The target is the probable flagellum biosynthesis repressor protein FlbT. Its site is mostly helical, with a nonpolar patch bordered by polar side chains and loops.

Target sequence: MTPNGKPAIRLSLRAGERIFINGAVLRADRKVSLELLNDATFLLENHVLQPEDTTTPLRQLYFAAQMMLIEPAMREQAHSTFAQMLKGMFSTFKDAEILNALKLVDELVHNGRIFEALKTIRAQYPREAELMGLESPVLPVAATRKSAEANP

Starting minibinder, 94 residues: SSELEELKKEVKEYFKKKIEEGKKKGLSEEEIIGYMLARLKLANLFSELKALKGKKDKKSKKEKKKIKKAIEKIMKEQGMEEFLELVDEVFAEA

Here is the predicted structure of the unmutated complex.
Amino acid sequence: MTPNGKPAIRLSLRAGERIFINGAVLRADRKVSLELLNDATFLLENHVLQPEDTTTPLRQLYFAAQMMLIEPAMREQAHSTFAQMLKGMFSTFKDAEILNALKLVDELVHNGRIFEALKTIRAQYPREAELMGLESPVLPVAATRKSAEANP
Amino acid sequence: SSELEELKKEVKEYFKKKIEEGKKKGLSEEEIIGYMLARLKLANLFSELKALKGKKDKKSKKEKKKIKKAIEKIMKEQGMEEFLELVDEVFAEA
């Protein structure tokens, strides 16, 4: 159920699999199908970026930001890494679109809106690839793993 | 390949091995994430250095020195003193 009556989104979680949704961390104790009855921002555990997928500056920034959500005990260290990387990116990137996105990411993280920061970062992956002359984002490996995911 | 690209490769392999060995030894998730974050800090500094390649003005030279110090600090914190001579070689040719 949404304000406009849009169809619900179904999510499937395996036993032990986590979902990060609206600031909550939930773990399925058994295989479960869930139906989101309104719009929500979420991150499925299988959307977590793996270290081997940190092949670009923005993906590296994404990894640091996601650790602020995934591992509360590492929040300060992850934030320190994020802050250092963001500072370096402001001095490295020249593109106005990416720089504006990074400013929004900085604000979102400062305000504790990490899920929105992650979304903002990955929205810039195509622009980053274009600027680096990459024909295909490193996502081909990630896209293969994500091809079986429900469309949110 | 440049000296910087060689250093990047060696650091990447170092952390890959460190993480693999740590998982086998049963190190905590926090310790493993710590290695991952340290690797990313170094990768970011290498990218900053690459963006300054060939620049010889006073401002760029000052920034390269700051990057070198930051790399050395992280390597010392991680017990990577064996890499410090490679770092010196990279900056001597920069």

The binder's second helix lies across target Phe63, Met67, Met74 and Met85. All structures here are modeled, so every effect on binding is a prediction rather than a measurement. Each candidate makes substitutions in the current lead, the best binder so far.

Problem: What follows from phenylalanine in place of Leu37, aspartate in place of Asn44 and valine in place of Ala51?

Solution: They are predicted to weaken binding. Binder Leu37 nestles among target Phe63, Ala64, Gln77, Ala78 and Thr81, where a ring may be too bulky, though no reliable pose emerges.

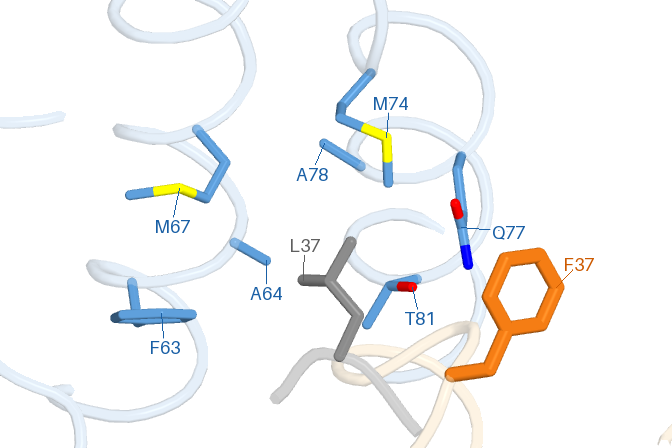
Phenylalanine in place of Leu37, overlaid on the earlier pose near target Phe63 and Ala78, with the old side chain gray, the new orange and target residues blue. Each close-up shows one of several predicted models, with close polar atoms joined by dashes; the discussion ignores those that don't recur across predictions.

Problem: What about glutamate in place of Leu37 and leucine in place of Glu48?

Solution: This candidate is expected to be a weaker binder. Its placement is uncertain, but burying a charge in leucine's largely nonpolar niche would probably be costly.

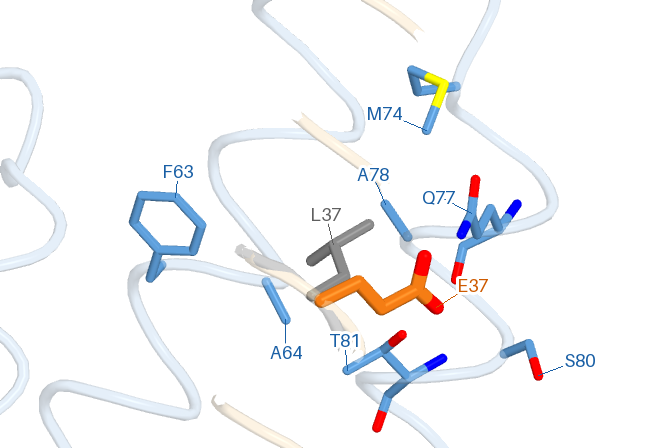
Glutamate in place of Leu37, overlaid on the earlier pose near target Phe63 and Ala64.

Problem: How do serine in place of Leu40, arginine in place of Leu45 and histidine in place of Glu48 fare?

Solution: They are predicted to diminish binding. Binder Leu40 rests against target Gln60 and Phe63, which a small serine might cover poorly. The new contacts are unresolved.

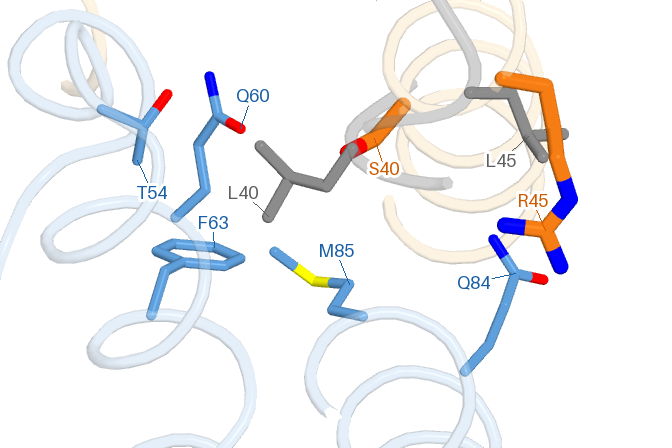
Serine and arginine in place of Leu40 and Leu45, overlaid on the earlier pose near target Phe63 and Gln84.

Problem: And valine in place of Glu29, tyrosine in place of Leu40 and arginine in place of Leu45?

Solution: The set is predicted to be harmful. Removing a negative charge near target Glu71 might help, but the other changes may outweigh that. No dependable pose settles the matter.

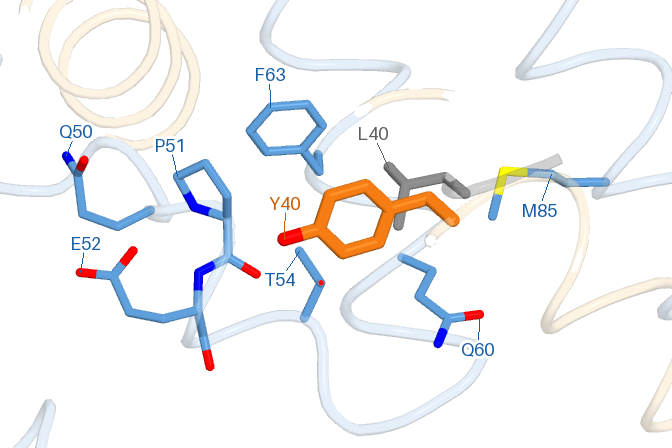
Tyrosine in place of Leu40, overlaid on the earlier pose near target Gln60 and Phe63.

Problem: What comes of tryptophan in place of Leu40 and leucine in place of Lys41?

Solution: The candidate is less likely to bind, by the model, and cannot be placed reliably. Tryptophan may crowd target Gln60, while leucine may suit polar target Thr81 and Gln84 less than lysine does.

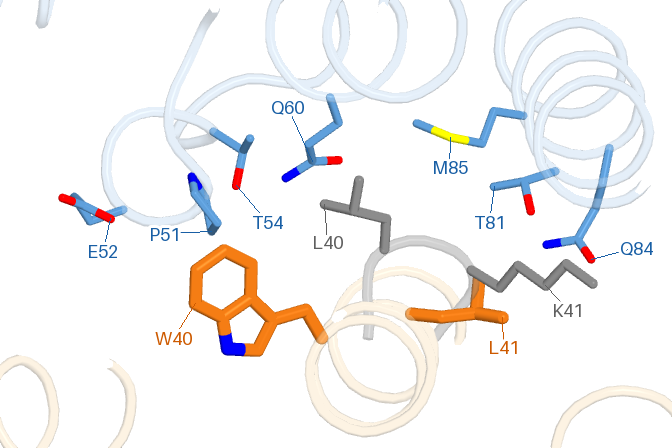
Tryptophan and leucine in place of Leu40 and Lys41, overlaid on the earlier pose near target Gln60 and Gln84.

Problem: What of methionine in place of Ile33, tyrosine in place of Leu37 and aspartate in place of Leu40?

Solution: Weaker binding is predicted, with no trustworthy pose. The original side chains cover target Phe63, Met67 and Met74, so added polarity and altered shapes plausibly spoil a hydrophobic fit.

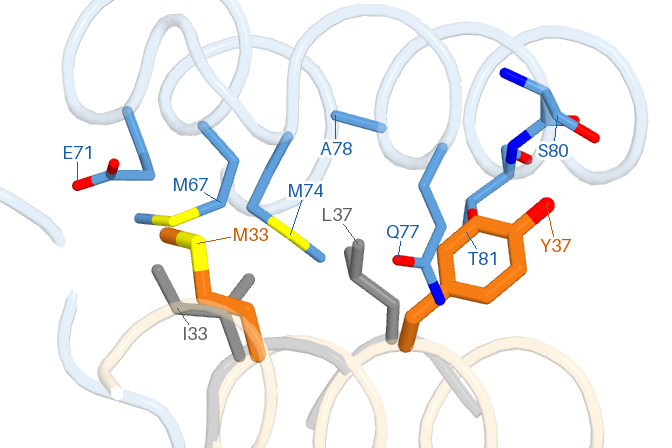
Tyrosine and methionine in place of Leu37 and Ile33, overlaid on the earlier pose near target Met67 and Met74.

Problem: What happens with glutamine in place of both Leu37 and Glu48, and threonine in place of Ile74?

Solution: Binding is predicted to diminish. Even a neutral polar group may be a poor match for leucine's niche beside target Phe63, although the new arrangement is unclear.

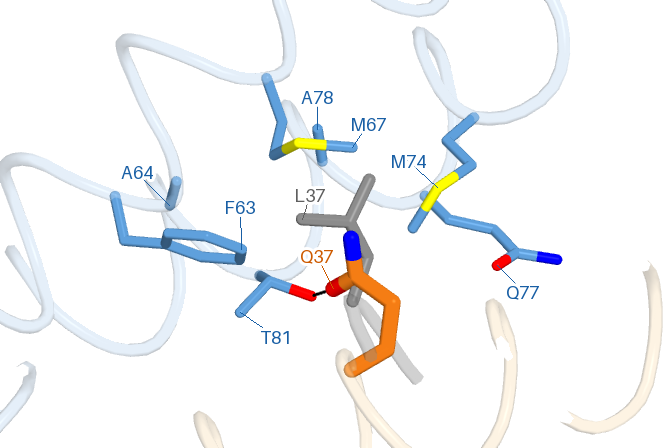
Glutamine in place of Leu37, near target Phe63 and Ala78.

Problem: How about valine in place of Leu40, leucine in place of Asn44 and glutamate in place of Leu45?

Solution: A weaker binder is expected, so the starting design remains the current lead. Valine may fall short of target Phe63, and leucine may fit target Met85 differently from asparagine, but the pose is too uncertain to tell.

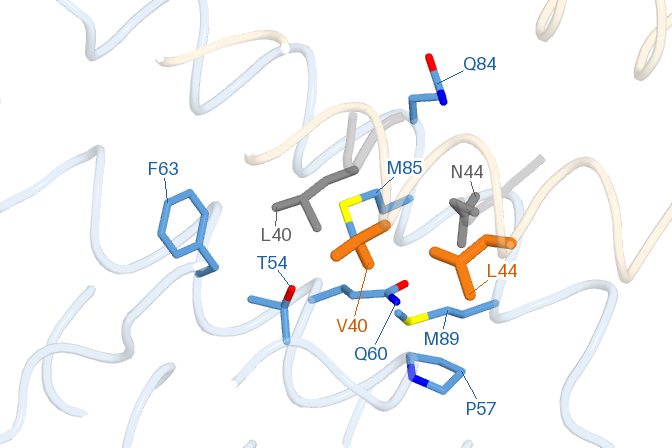
Leucine and valine in place of Asn44 and Leu40, overlaid on the earlier pose near target Phe63 and Met85.

Problem: What follows from glutamate in place of Lys12, leucine in place of Arg39 and asparagine in place of Lys50?

Solution: They are predicted to strengthen binding greatly, and all are carried forward. Binder Arg39's hydrogen bonds to target Thr54 and the Pro51 backbone disappear, and none of the new residues makes steady contact. However, binder Met36 now meets target Thr54, and binder Asn44 hydrogen-bonds to the target's Met85 backbone. The helix may seat better, though the contacts do not fully explain the gain.

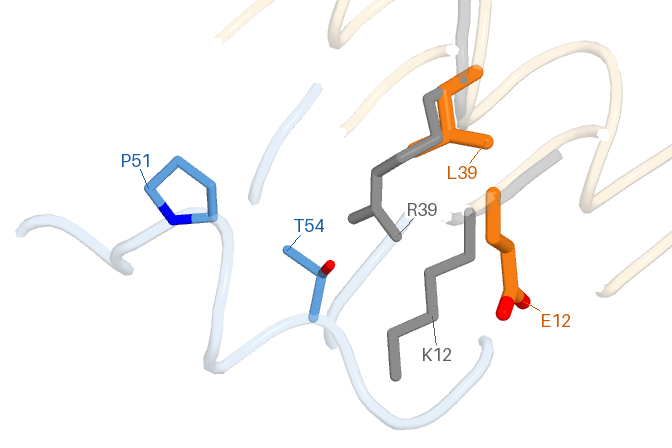
Leucine and glutamate in place of Arg39 and Lys12, with target Pro51 and Thr54.

Problem: What do serine in place of Glu48 and asparagine in place of Ala51 do?

Solution: They are predicted to weaken binding sharply. Asparagine hydrogen-bonds to target Thr92, which alanine had rested against, but serine loses glutamate's contact with target Gly88 and the binder shifts. The new bond apparently cannot compensate.

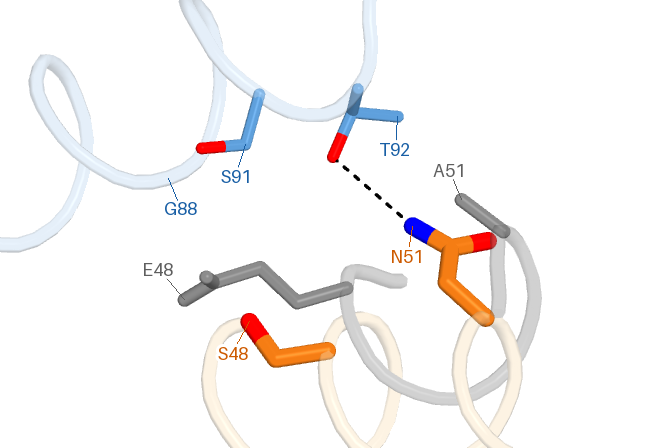
Serine and asparagine in place of Glu48 and Ala51, near target Gly88 and Thr92.

Problem: And arginine in place of Lys41 with glutamine in place of Glu48?

Solution: The pair is predicted to boost binding and joins the current lead. Arginine preserves lysine's contacts with target Thr81 and Gln84. Glutamine keeps target Gly88 and also reaches Thr92, which may account for the gain.

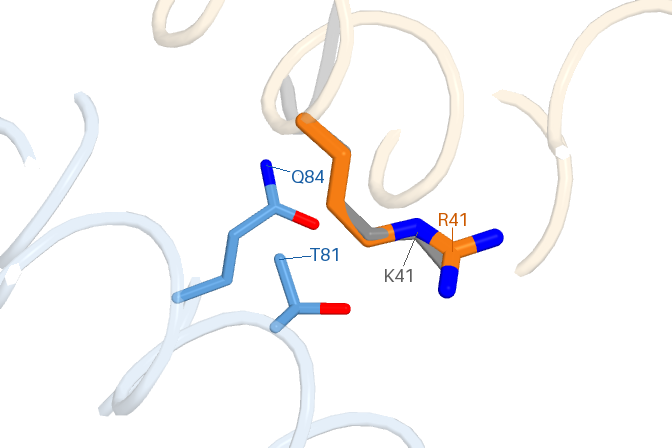
Arginine in place of Lys41, near target Thr81 and Gln84.

Problem: What about glutamine in place of Leu40, serine in place of Arg41 and valine in place of Gln48?

Solution: By the model, this candidate is less likely to bind. It sits differently: glutamine lacks leucine's contact with target Phe63, which valine now meets, and serine bonds to target Gln60 instead of Gln84. The replaced residues may help hold the helix in register.

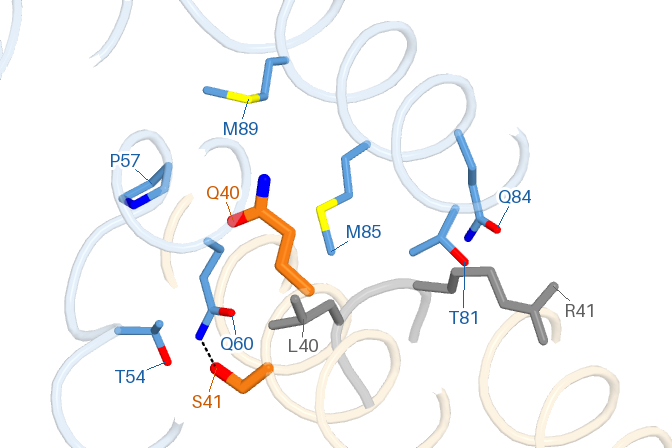
Glutamine and serine in place of Leu40 and Arg41, with target Gln60, Gln84 and Met85.

Problem: How do serine in place of Met36, methionine in place of Arg41 and lysine in place of Glu82 fare?

Solution: They are predicted to be very harmful. Serine retains target Phe63 but loses Pro51 and Thr54, and binder position 41 loses its backbone hydrogen bond to target Gln84. Target Met85 also loses binder Leu40's packing and binder Asn44's hydrogen bond, suggesting widespread loosening.

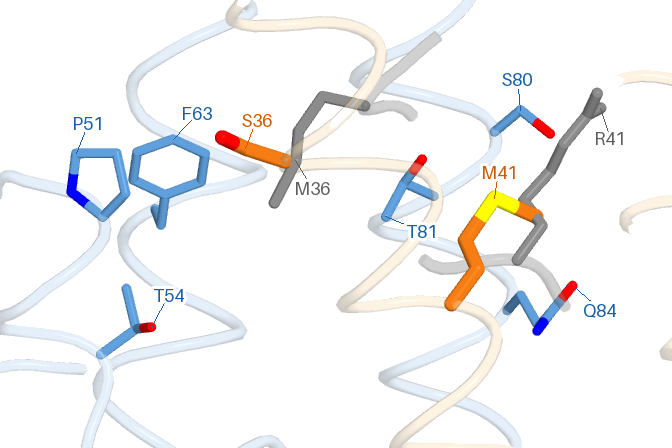
Methionine and serine in place of Arg41 and Met36, with target Pro51, Phe63 and Gln84.

Problem: What comes of alanine in place of Leu37 and phenylalanine in place of Arg41?

Solution: A much weaker binder is expected. Alanine touches only target Met67 and Met74, while phenylalanine takes over leucine's contacts with target Gln77 and Ala78. The ring may be filling the vacated space, shifting the helix and pulling binder Glu30 off target Ala73 and Met74.

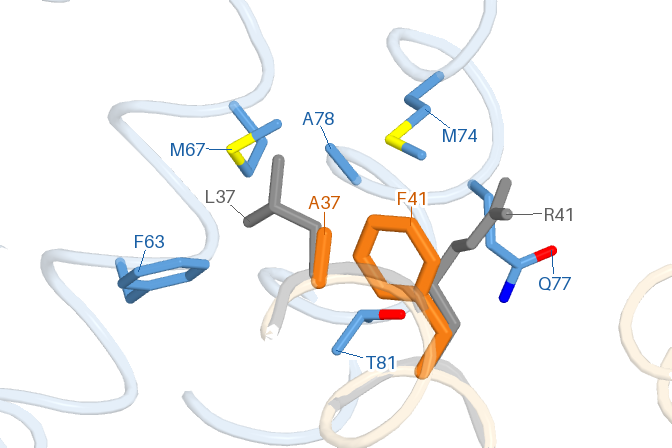
Phenylalanine and alanine in place of Arg41 and Leu37, near target Met74 and Ala78, with the old binder overlaid on the new pose.

Problem: What happens with lysine in place of Glu29, histidine in place of Met36 and methionine in place of Ser47?

Solution: The combination is predicted to be helpful and becomes the current lead. Lysine forms a salt bridge with target Glu71. Histidine stays against target Pro51 and Phe63 while hydrogen-bonding to Thr54 and the Pro51 backbone. Where serine only grazed target Thr92, the longer methionine lies against it and nonpolar Pro57 and Met89. Any of these could contribute, offsetting binder Gln48's lost contact with target Thr92.

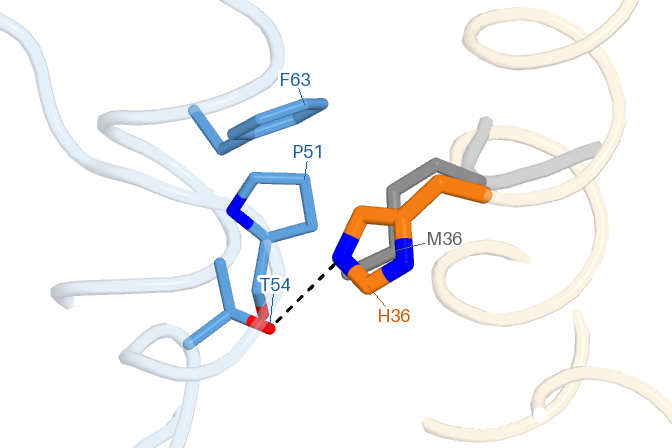
Histidine in place of Met36, near target Pro51, Thr54 and Phe63.

Problem: What of glutamine in place of Glu30 and arginine in place of both Gly34 and Leu40?

Solution: They are predicted to diminish binding greatly. Binder Arg34 bonds to target Gln77 and binder Arg40 to target Thr54, but leucine's contact with target Met85 goes, as do binder His36's hydrogen bonds. Arg40 may be competing with that histidine.

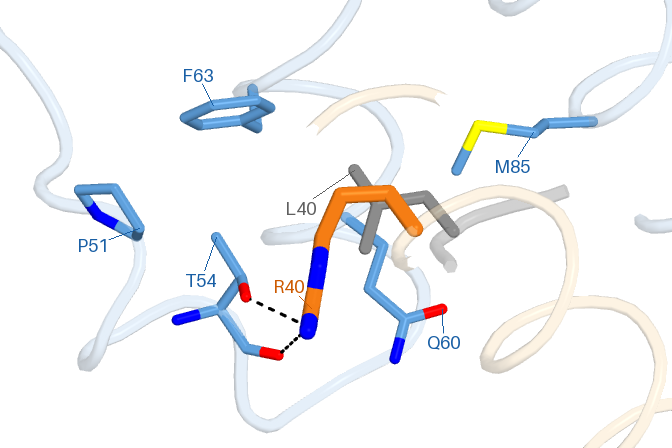
Arginine in place of Leu40, near target Thr54, Gln60 and Phe63.

Problem: How about lysine in place of both His36 and Arg41, and histidine in place of Asn44?

Solution: Binding is predicted to weaken markedly. Binder Lys36 makes no steady contact, and binder Lys41 lacks arginine's hold on target Gln84. The new histidine bonds to target Gln60 rather than Met85, and the helix shifts, drawing binder Met47 off target Met89 and Thr92. The losses seem to outweigh the new contacts.

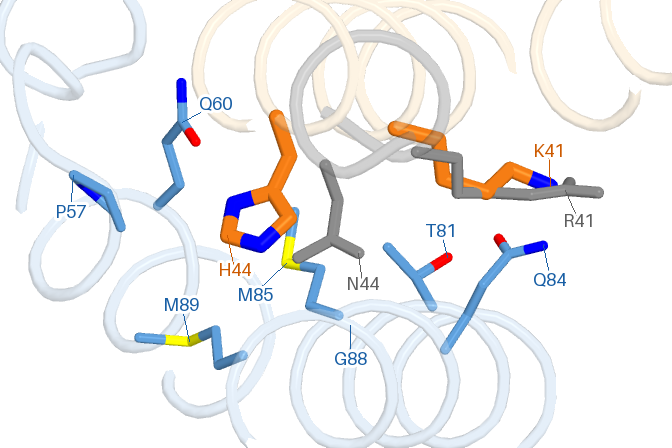
Histidine and lysine in place of Asn44 and Arg41, with target Gln60, Gln84 and Met85.

The best design overall carries Glu12, Lys29, His36, Leu39, Arg41, Met47, Gln48 and Asn50. It is expected to be a far stronger binder than the start, and its interface is modeled with confidence.

Final sequence: SSELEELKKEVEEYFKKKIEEGKKKGLSKEEIIGYHLALLRLANLFMQLNALKGKKDKKSKKEKKKIKKAIEKIMKEQGMEEFLELVDEVFAEA

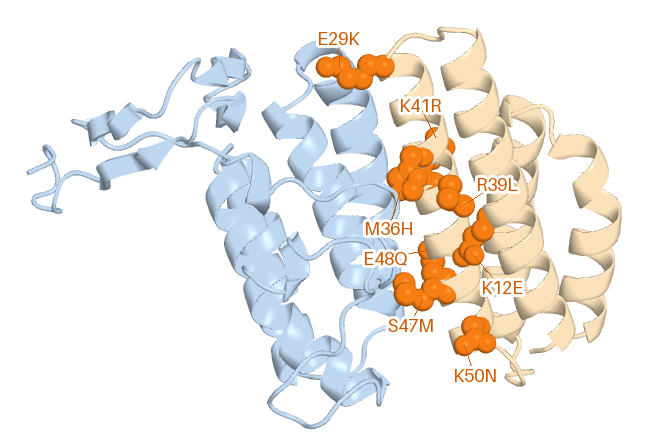
The final complex, with the target pale blue, the binder pale orange and side chains that differ from the start as orange spheres.

Because substitutions come in groups, individual preferences are inferences. The predictions favor a helix with an aliphatic center: binder Ile33, Leu37 and Leu40 covering target Phe63, Met67, Met74 and Met85. Around it, they favor a positive charge at binder position 29 facing target Glu71, a hydrogen-bonding ring at 36 for target Pro51 and Thr54, and a long nonpolar chain at 47 for target Pro57 and Met89. Binder Arg41, Asn44 and Gln48 supply polar side chains along target Gln84, Met85 and Gly88, while binder position 39 needs no hydrogen bonds to the target. The predictions disfavor combinations that make either central leucine smaller, aromatic or polar, shrink binder positions 36, 41 or 48, or gain a hydrogen bond at the expense of established packing.